# Side-chain swaps in a minibinder against a DUF4468 protein

The target was a DUF4468 domain-containing protein from Bacteroidaceae.

Target sequence: MKMKKLILFISLAFIGAIGAYAQKTTVRMQETQARLLDVTSNAYVKPLTVELQIDKSKGRVKDEWTLTREQAEQEMNGDLINIRSYAIYMSSQKHNADVIVAATFNVKTNEDGNGYKVTVIGYPATFINWKTAEASDYEWIRMEKTLTTADKDKIAAVIK

Starting binder sequence: RERERRDVYIAFRVPSAARLFTDNDDLSDEDIAAARKALFNAFDRFDFSADLRRALDDSDDPADAKISILIKPTPDGSTIIIIRIRFS

Computed backbone of the complex, before any changes:
């Protein structure tokens, strides 16, 4: 009975996240927030590129993580977003990866009502080839300018 | 007829919440560590899964998709992230 409310809430949270993903979303850099308040220390920086390589040997993985209620409350403030972040972090570490991409989640209350069980399904991947943007990247950097200017095209389907 | 190379772009803006990079011309290990953490948080907070899964559905080998990420700070303090998924 209480699991029905939690499952519905989690499903609505995922739907909300997808909606924010389709429009505008927010990422916070803990380190840069304090420096961002000092406008005189903001410097112009060049664009950065990186590649994300899916681990061919692992393919699509499925992991299950169990959290006690105390862990969820103490370390995650009872926030389902933080529980998701923990599960991705644990799965990334398990698979020696930086992130799990194309991930889906299922979060349930444990059968005894104490804590959570989180299932993560996705592709382990690593960030490689960090660089400042080069001339060869120029065409898709210009595509970024097109996306940020007026009108129209939004998201994943712009170039088909 | 030969199938054209298809690029899929997922773009979003992180409004004035964070600055991703230092002002250095060269990338330091510290810059990379900060960017790695920012990207992990972005992937964690934004569900790219549906768009990325849709882009991979037609691939014979999803691990062969070339995924490139551009991270560009803007003068107003926001950051633009563009993900390009290229299929061969």
């Amino acid at each position: 009975m209480k699991m029905k409310k939690l499952i519905l809430f989690i499903s609505l949270a995922f739907i909300g996240a997808i909606g924010a993903y389709a429009q505008k979303t927010t990422v916070r850099m803990q380190e840069t927030q304090a420096r961002l308040l000092d406008v005189t220390s903001n410097a112009y920086v060049k664009p950065l590129t990186v590649e994300l390589q899916i681990d061919k040997s692992k393919g699509r993985v499925k992991d299950e993580w169990t959290l006690t209620r105390e862990q969820a409350e103490q370390e995650m403030n009872g926030d389902l977003i933080n529980i998701r972040s923990y599960a991705i972090y644990m799965s990334s570490q398990k698979h020696n990866a930086d992130v799990i991409v194309a991930a889906t989640f299922n979060v349930k209350t444990n059968e005894d009502g104490n804590g959570y069980k989180v299932t993560v399904i996705g592709y382990p991947a690593t960030f490689i080839n960090w660089k400042t943007a080069e001339a060869s990247d120029y065409e898709w950097i210009r595509m970024e300018k097109t996306l940020t200017t007026a009108d129209k095209d939004k998201i994943a389907a712009v170039i088909k | 007829r030969e199938r054209e190379r298809r690029d899929v772009y997922i773009a979003f803006r992180v409004p004035s919440a964070a600055r991703l990079f230092t002002d250095n011309d060269d990338l330091s290990d510290e810059d990379i560590a900060a960017a790695r953490k920012a990207l992990f948080n972005a992937f964690d907070r934004f569900d790219f899964s549906a768009d990325l899964r849709r882009a991979l559905d037609d691939s014979d080998d999803p691990a062969d998709a070339k995924i490139s990420i551009l991270i560009k700070p803007t003068p107003d303090g926001s950051t633009i992230i563009i993900i390009r998924i290229r299929f061969s």

Every structure and binding outcome here comes from prediction, not measurement.

## 1. V14M + F43L

Binder Val14, in strand 1, had no stable target contact, while Phe43, in helix 1, lay against the target's Leu52, Val99, Val101 and Phe127. So here was the prediction for V14M + F43L: it bound about as well as the starting design, which remained the incumbent, or best so far.

Met14 grazed target Val27, and Leu43 kept only Val99 and Phe127. A smaller hydrophobic side chain seemed adequate for this greasy patch, although the paired swaps could have offset each other.

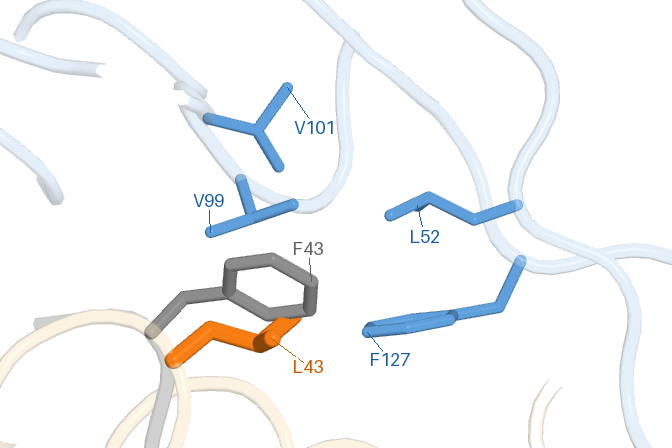
F43L beside target Leu52, Val99, Val101 and Phe127, with the old side chain gray, the new one orange and target residues blue. Only one of the repeated predictions is pictured each time, with dashes for its possible hydrogen bonds; the text counts only contacts that most of the models share.

## 2. I32E

Binder Ile32, in helix 1, rested on target Trp130. The model's output for I32E was essentially unaltered binding, and the incumbent stayed.

Glu32 still lay against Trp130 and also hydrogen-bonded to it. Tryptophan offers both a nonpolar face and an NH donor, so glutamate may have traded some hydrophobic contact for a polar one of similar value.

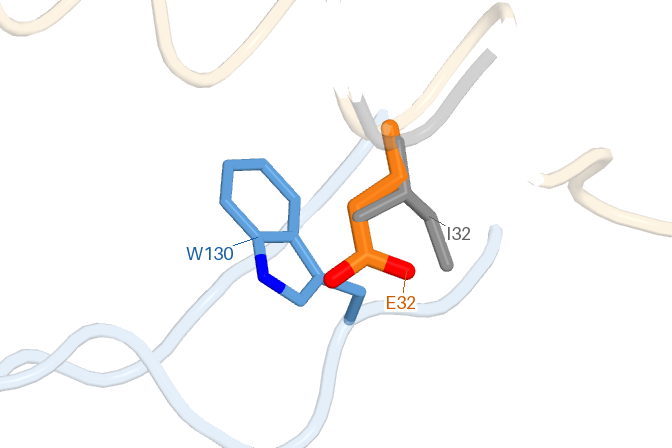
I32E beside target Trp130, with the old binder overlaid on the new pose.

## 3. L27E

Binder Leu27, in a loop, touched target Leu48, Trp130 and Lys131. With L27E, the binder was expected to bind much as before, so the swap was dropped.

Glu27 made no lasting contact, not even with the oppositely charged Lys131, and binder Phe21 lost target Leu48. The packing of this loop apparently contributed little.

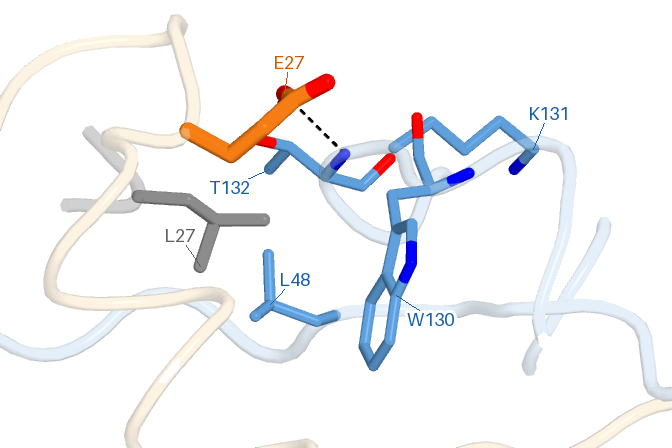
L27E with target Leu48, Trp130, Lys131 and Thr132.

## 4. L70A

Binder Leu70 belonged to strand 2, which paired with a target strand through backbone hydrogen bonds. Its side chain touched target Pro47, Thr49, Trp140 and Ile141. The L70A variant was predicted to bind better and became the incumbent.

Ala70 retained only Trp140 and Ile141, and the binder shifted on the target. Leucine may have been too bulky for the space between the target's strand and its Trp140 helix, with a methyl group allowing a more comfortable fit. Touching fewer residues was no handicap here.

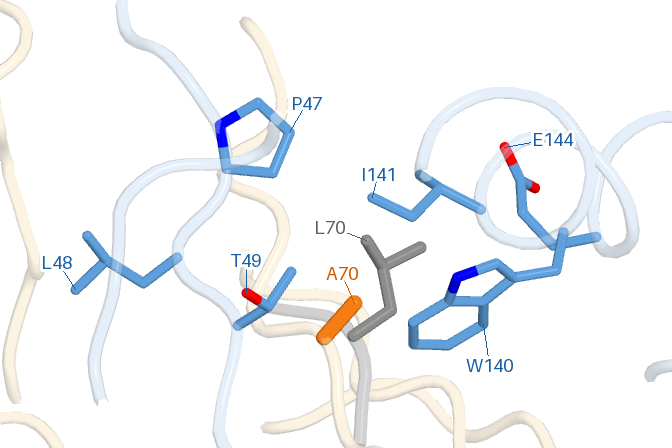
L70A among target Pro47, Leu48, Thr49, Trp140, Ile141 and Glu144.

## 5. R13I

Binder Arg13, in strand 1, had no persistent partner on the target. Modelled binding for R13I was about level with the L70A incumbent, which was retained.

Ile13 reached Ile159, near the target's C terminus. Two isoleucines are chemically well matched, but a contact with a possibly mobile tail may have been worth little.

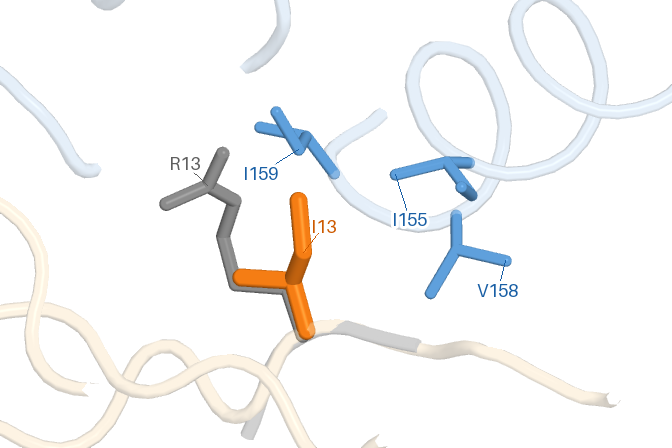
R13I near target Ile155, Val158 and Ile159, with the old binder superimposed on the new pose.

## 6. A11E

Binder Ala11, also in strand 1, only brushed target Glu144, Leu147 and Ile155. Carrying A11E, the binder was predicted to engage the target about as readily as before, and the swap was set aside.

Glu11 skimmed target Met143 and Leu147. Binder Lys72 lost its salt bridge to target Glu144 but gained contact with Ile141, while binder Ala35 reached target Leu48. Position 11 probably sat loosely enough to accept a charge without using it.

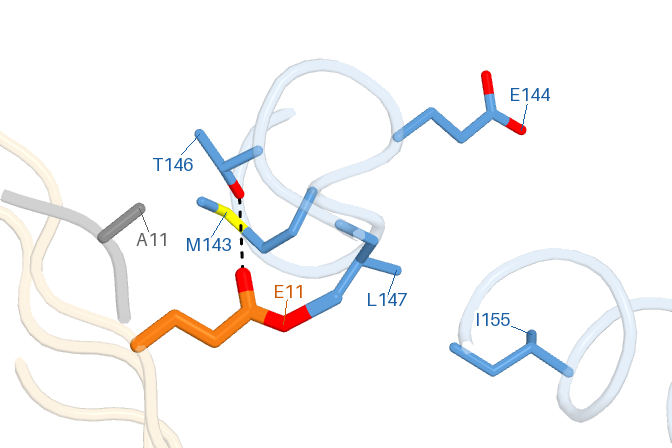
A11E with target Met143, Glu144, Thr146, Leu147 and Ile155.

## 7. F12V + L39P

Binder Phe12, in strand 1, had no regular target contact, whereas Leu39, in helix 1, sat against target Phe127 and Trp130. The prediction for F12V + L39P was weaker binding, so the incumbent stood.

Val12 made glancing contact with target Asp153, and Pro39 held neither aromatic partner. Binder Phe40 also lost target Ile88 and Tyr89, and binder Tyr9 lost Trp140. Proline lacks the backbone NH that a helix needs, so it plausibly distorted helix 1 as well as removing leucine's packing. F12V was not tested alone and may have shared the blame.

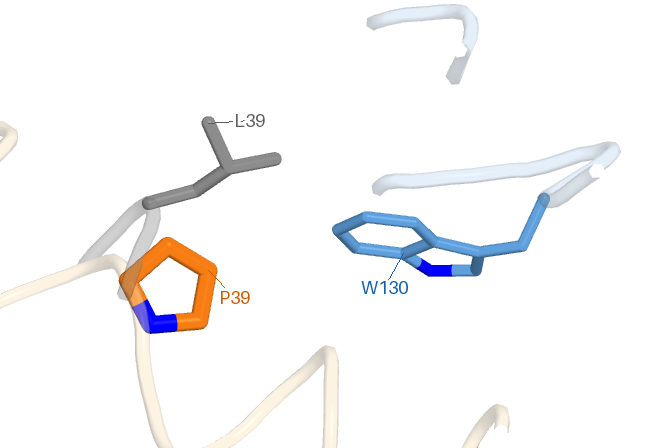
L39P beside target Trp130, with the old binder laid over the new pose.

## 8. D44S + S68K

Binder Asp44, in helix 1, touched and hydrogen-bonded to target Ser85, and Ser68, in strand 2, touched target Trp140. The model gave D44S + S68K improved binding, and both swaps joined L70A in the incumbent.

Ser44 stayed against Ser85 without the hydrogen bond. Lys68 lay along target Thr49 and Trp140 and formed a salt bridge with Asp137. Lysine suited this spot chemically, offering a hydrocarbon stem to the ring and a positive tip to the acid. Binder Ala63 and Lys72 also gained target Ile54 and Ile141, respectively. Neither swap was isolated, so the gain belonged to the pair.

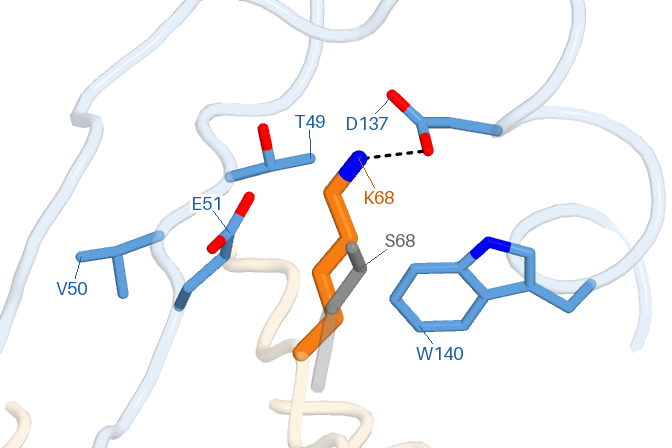
S68K with target Thr49, Val50, Glu51, Asp137 and Trp140.

## 9. S44T + I80R

Binder Ser44 touched target Ser85, and Ile80, in strand 3, leaned on target Glu144. With S44T + I80R, computed binding was much the same as the incumbent's, and neither swap was kept.

Thr44 added contact with target Ile88, as its extra methyl group might suggest. Arg80 found no stable partner: putting a base where the old residue met an acid did not produce a salt bridge. A small gain and a small loss could have cancelled.

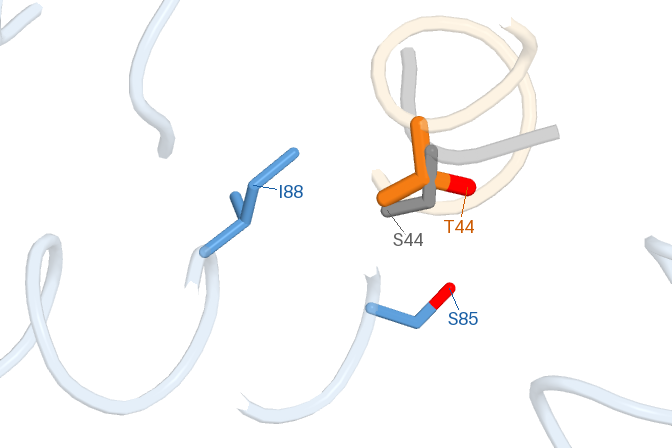
S44T beside target Ser85 and Ile88, with the old binder overlaid on the new pose.

## 10. R84E

Binder Arg84, in strand 3, lay against target Trp140. The R84E variant was predicted to bind about equally well and did not replace the incumbent.

Glu84 kept that contact despite the reversed charge. Binder Lys68 lost target Thr49 and its bridge to Asp137, while binder Asp57 gained a bridge to target Arg60. Either such gains compensated, or the Lys68 bridge was not essential.

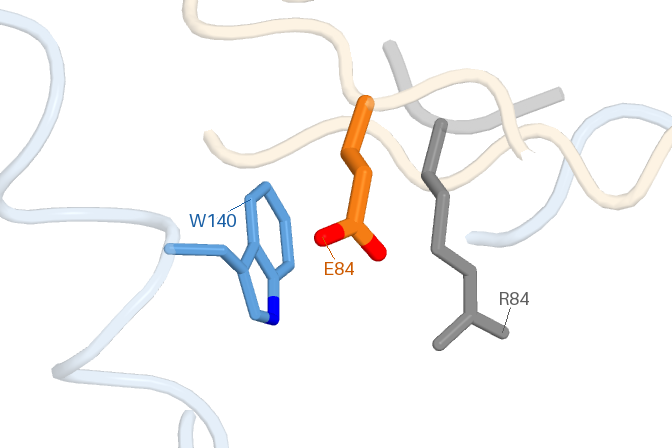
R84E next to target Trp140.

## 11. A11R + S16A

Binder Ala11 lightly touched target Leu147, and Ser16, in a loop, had no stable target contact. The modelled result for A11R + S16A was little change in binding, leaving the incumbent in place.

Arg11 hydrogen-bonded to the backbone of target Met143, while Ala16 remained unengaged. Such a bond may barely repay the cost of displacing water and immobilizing a long side chain. Position 11 had now accepted either charge without evident benefit.

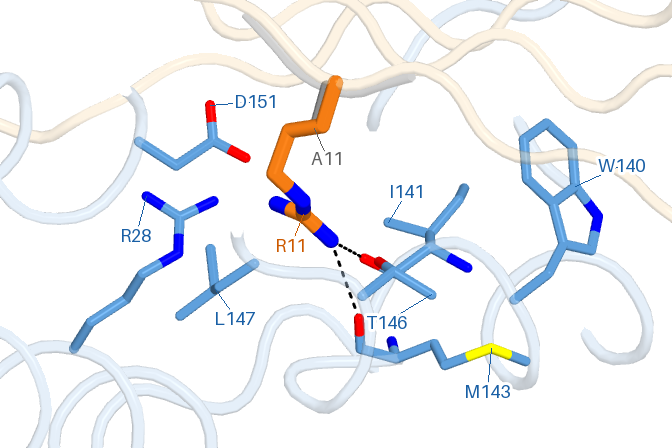
A11R with nearby target residues including Trp140, Met143, Thr146, Leu147 and Asp151.

## 12. R13K

Binder Arg13 still had no lasting contact with the target. Bearing R13K, the binder was expected to bind as before, and the swap was not carried forward.

Lys13 likewise found no partner. Elsewhere, binder Ser44 gained a hydrogen bond to target Ser85, and binder Ile71 stopped packing against target Leu48. Together with R13I, this suggested a position largely indifferent to side-chain chemistry.

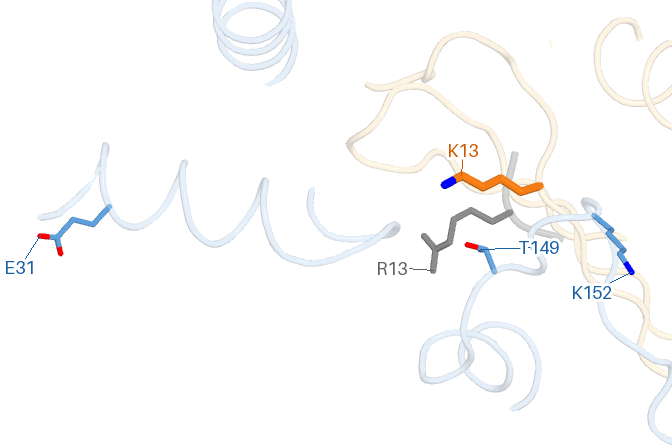
R13K with target Glu31, Thr149 and Lys152.

## 13. P15V

Binder Pro15, in the loop after strand 1, did not consistently touch the target. The P15V variant came out about even in predicted binding, so the incumbent held.

Val15 made no stable contact either, although binder Asp23 reached target Tyr44 and binder Asp57 bridged to target Arg60. The loop apparently did not need proline's rigidity.

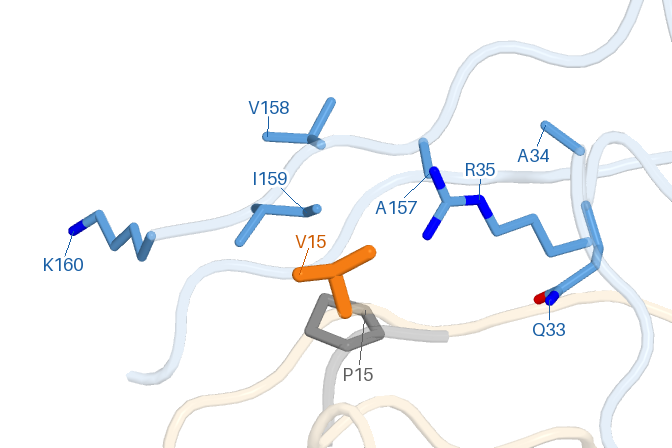
P15V with target residues including Gln33, Arg35, Val158 and Ile159.

## 14. R3W + D25S

Binder Arg3, near the N terminus, had no target partner. Asp25, in a loop, formed a salt bridge with target Lys46 and a backbone hydrogen bond to Thr132. The model returned roughly unchanged binding for R3W + D25S, and both swaps were dropped.

Trp3 remained unengaged, and Ser25 merely grazed Thr132. The lost polar contacts may have been worth little in competition with water, or a bridge from binder Asp57 to target Arg60 may have made up for them.

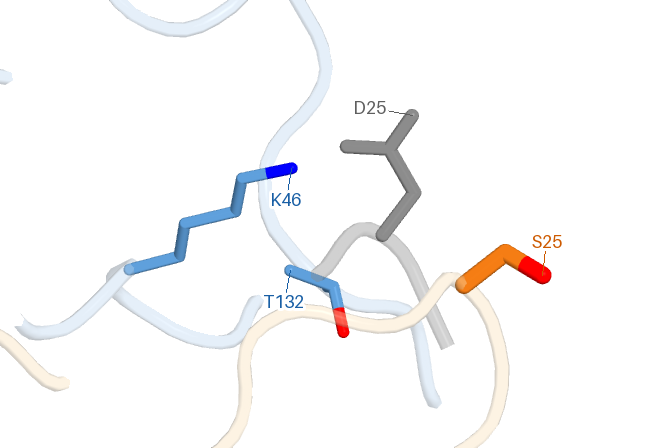
D25S beside target Lys46 and Thr132.

## 15. F48V

Binder Phe48, in helix 2, had no persistent contact with the target. With F48V, the binder was predicted to bind more readily, and this design became the incumbent.

Val48 had no such contact either. The pose shifted, with binder Arg45 losing target Ile81 and binder Leu52 losing target Val101. The contacts did not explain the improvement, though a smaller side chain might have changed how helix 2 settled within the binder.

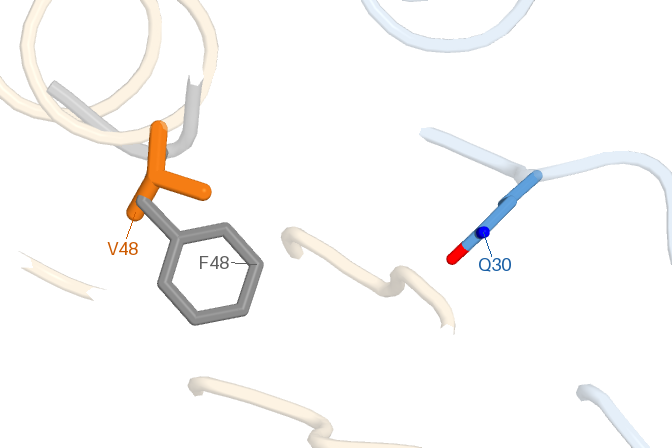
F48V with target Gln30.

## 16. V14E + D64A

Binder Val14 had no stable target partner, while Asp64, in the loop before strand 2, formed a salt bridge with target Lys56. The prediction for V14E + D64A was binding similar to the incumbent's, and neither swap was adopted.

Neither new residue engaged the target. Binder Asp25 also lost its hydrogen bond to target Thr132, and binder Phe40 lost target Val99. Another loop salt bridge thus appeared dispensable, at least in this combination.

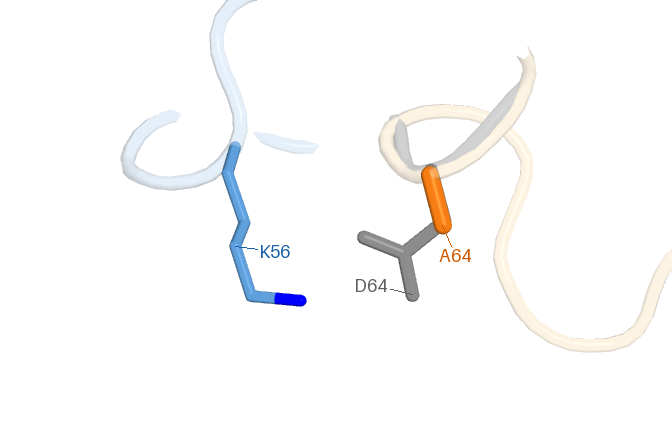
D64A beside target Lys56.

## What the predictions favored

The best design combined D44S, F48V, S68K and L70A. It was predicted to bind far better than the starting design, with a confidently modelled interface.

Final binder sequence: RERERRDVYIAFRVPSAARLFTDNDDLSDEDIAAARKALFNAFSRFDVSADLRRALDDSDDPADAKIKIAIKPTPDGSTIIIIRIRFS

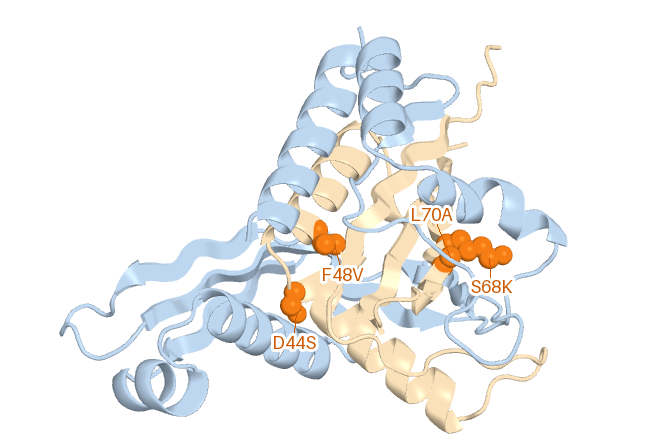
The whole final complex, with the target pale blue, the binder pale orange and side chains that differ from the start as orange spheres.

In the models, strand pairing anchored the interface: binder Ile67, Ile69 and Ile71 made backbone hydrogen bonds with target Leu52, Val50 and Leu48. Beside it, helix 1 presented the hydrophobic Leu39, Phe40 and Phe43 to a target surface including Ile88, Val99, Phe127 and Trp130. Of these binder positions, only 39 and 43 were varied, so the case for the others rested on contacts alone.

Near target Trp140, the predictions favored a small side chain at binder position 70. They also favored lysine at 68, within reach of target Asp137, together with serine at 44. Valine was preferred to phenylalanine at 48 for reasons that remained unclear.

The main thing to avoid was proline at binder position 39, with the caveat that it was tested only alongside F12V. Extra contacts from positions 11 and 13 brought no clear predicted gain, and losing loop salt bridges from 25 or 64 brought no clear cost. Overall, the predictions favored an intact hydrophobic helix and a well-fitted pairing strand over additional contacts at the margins.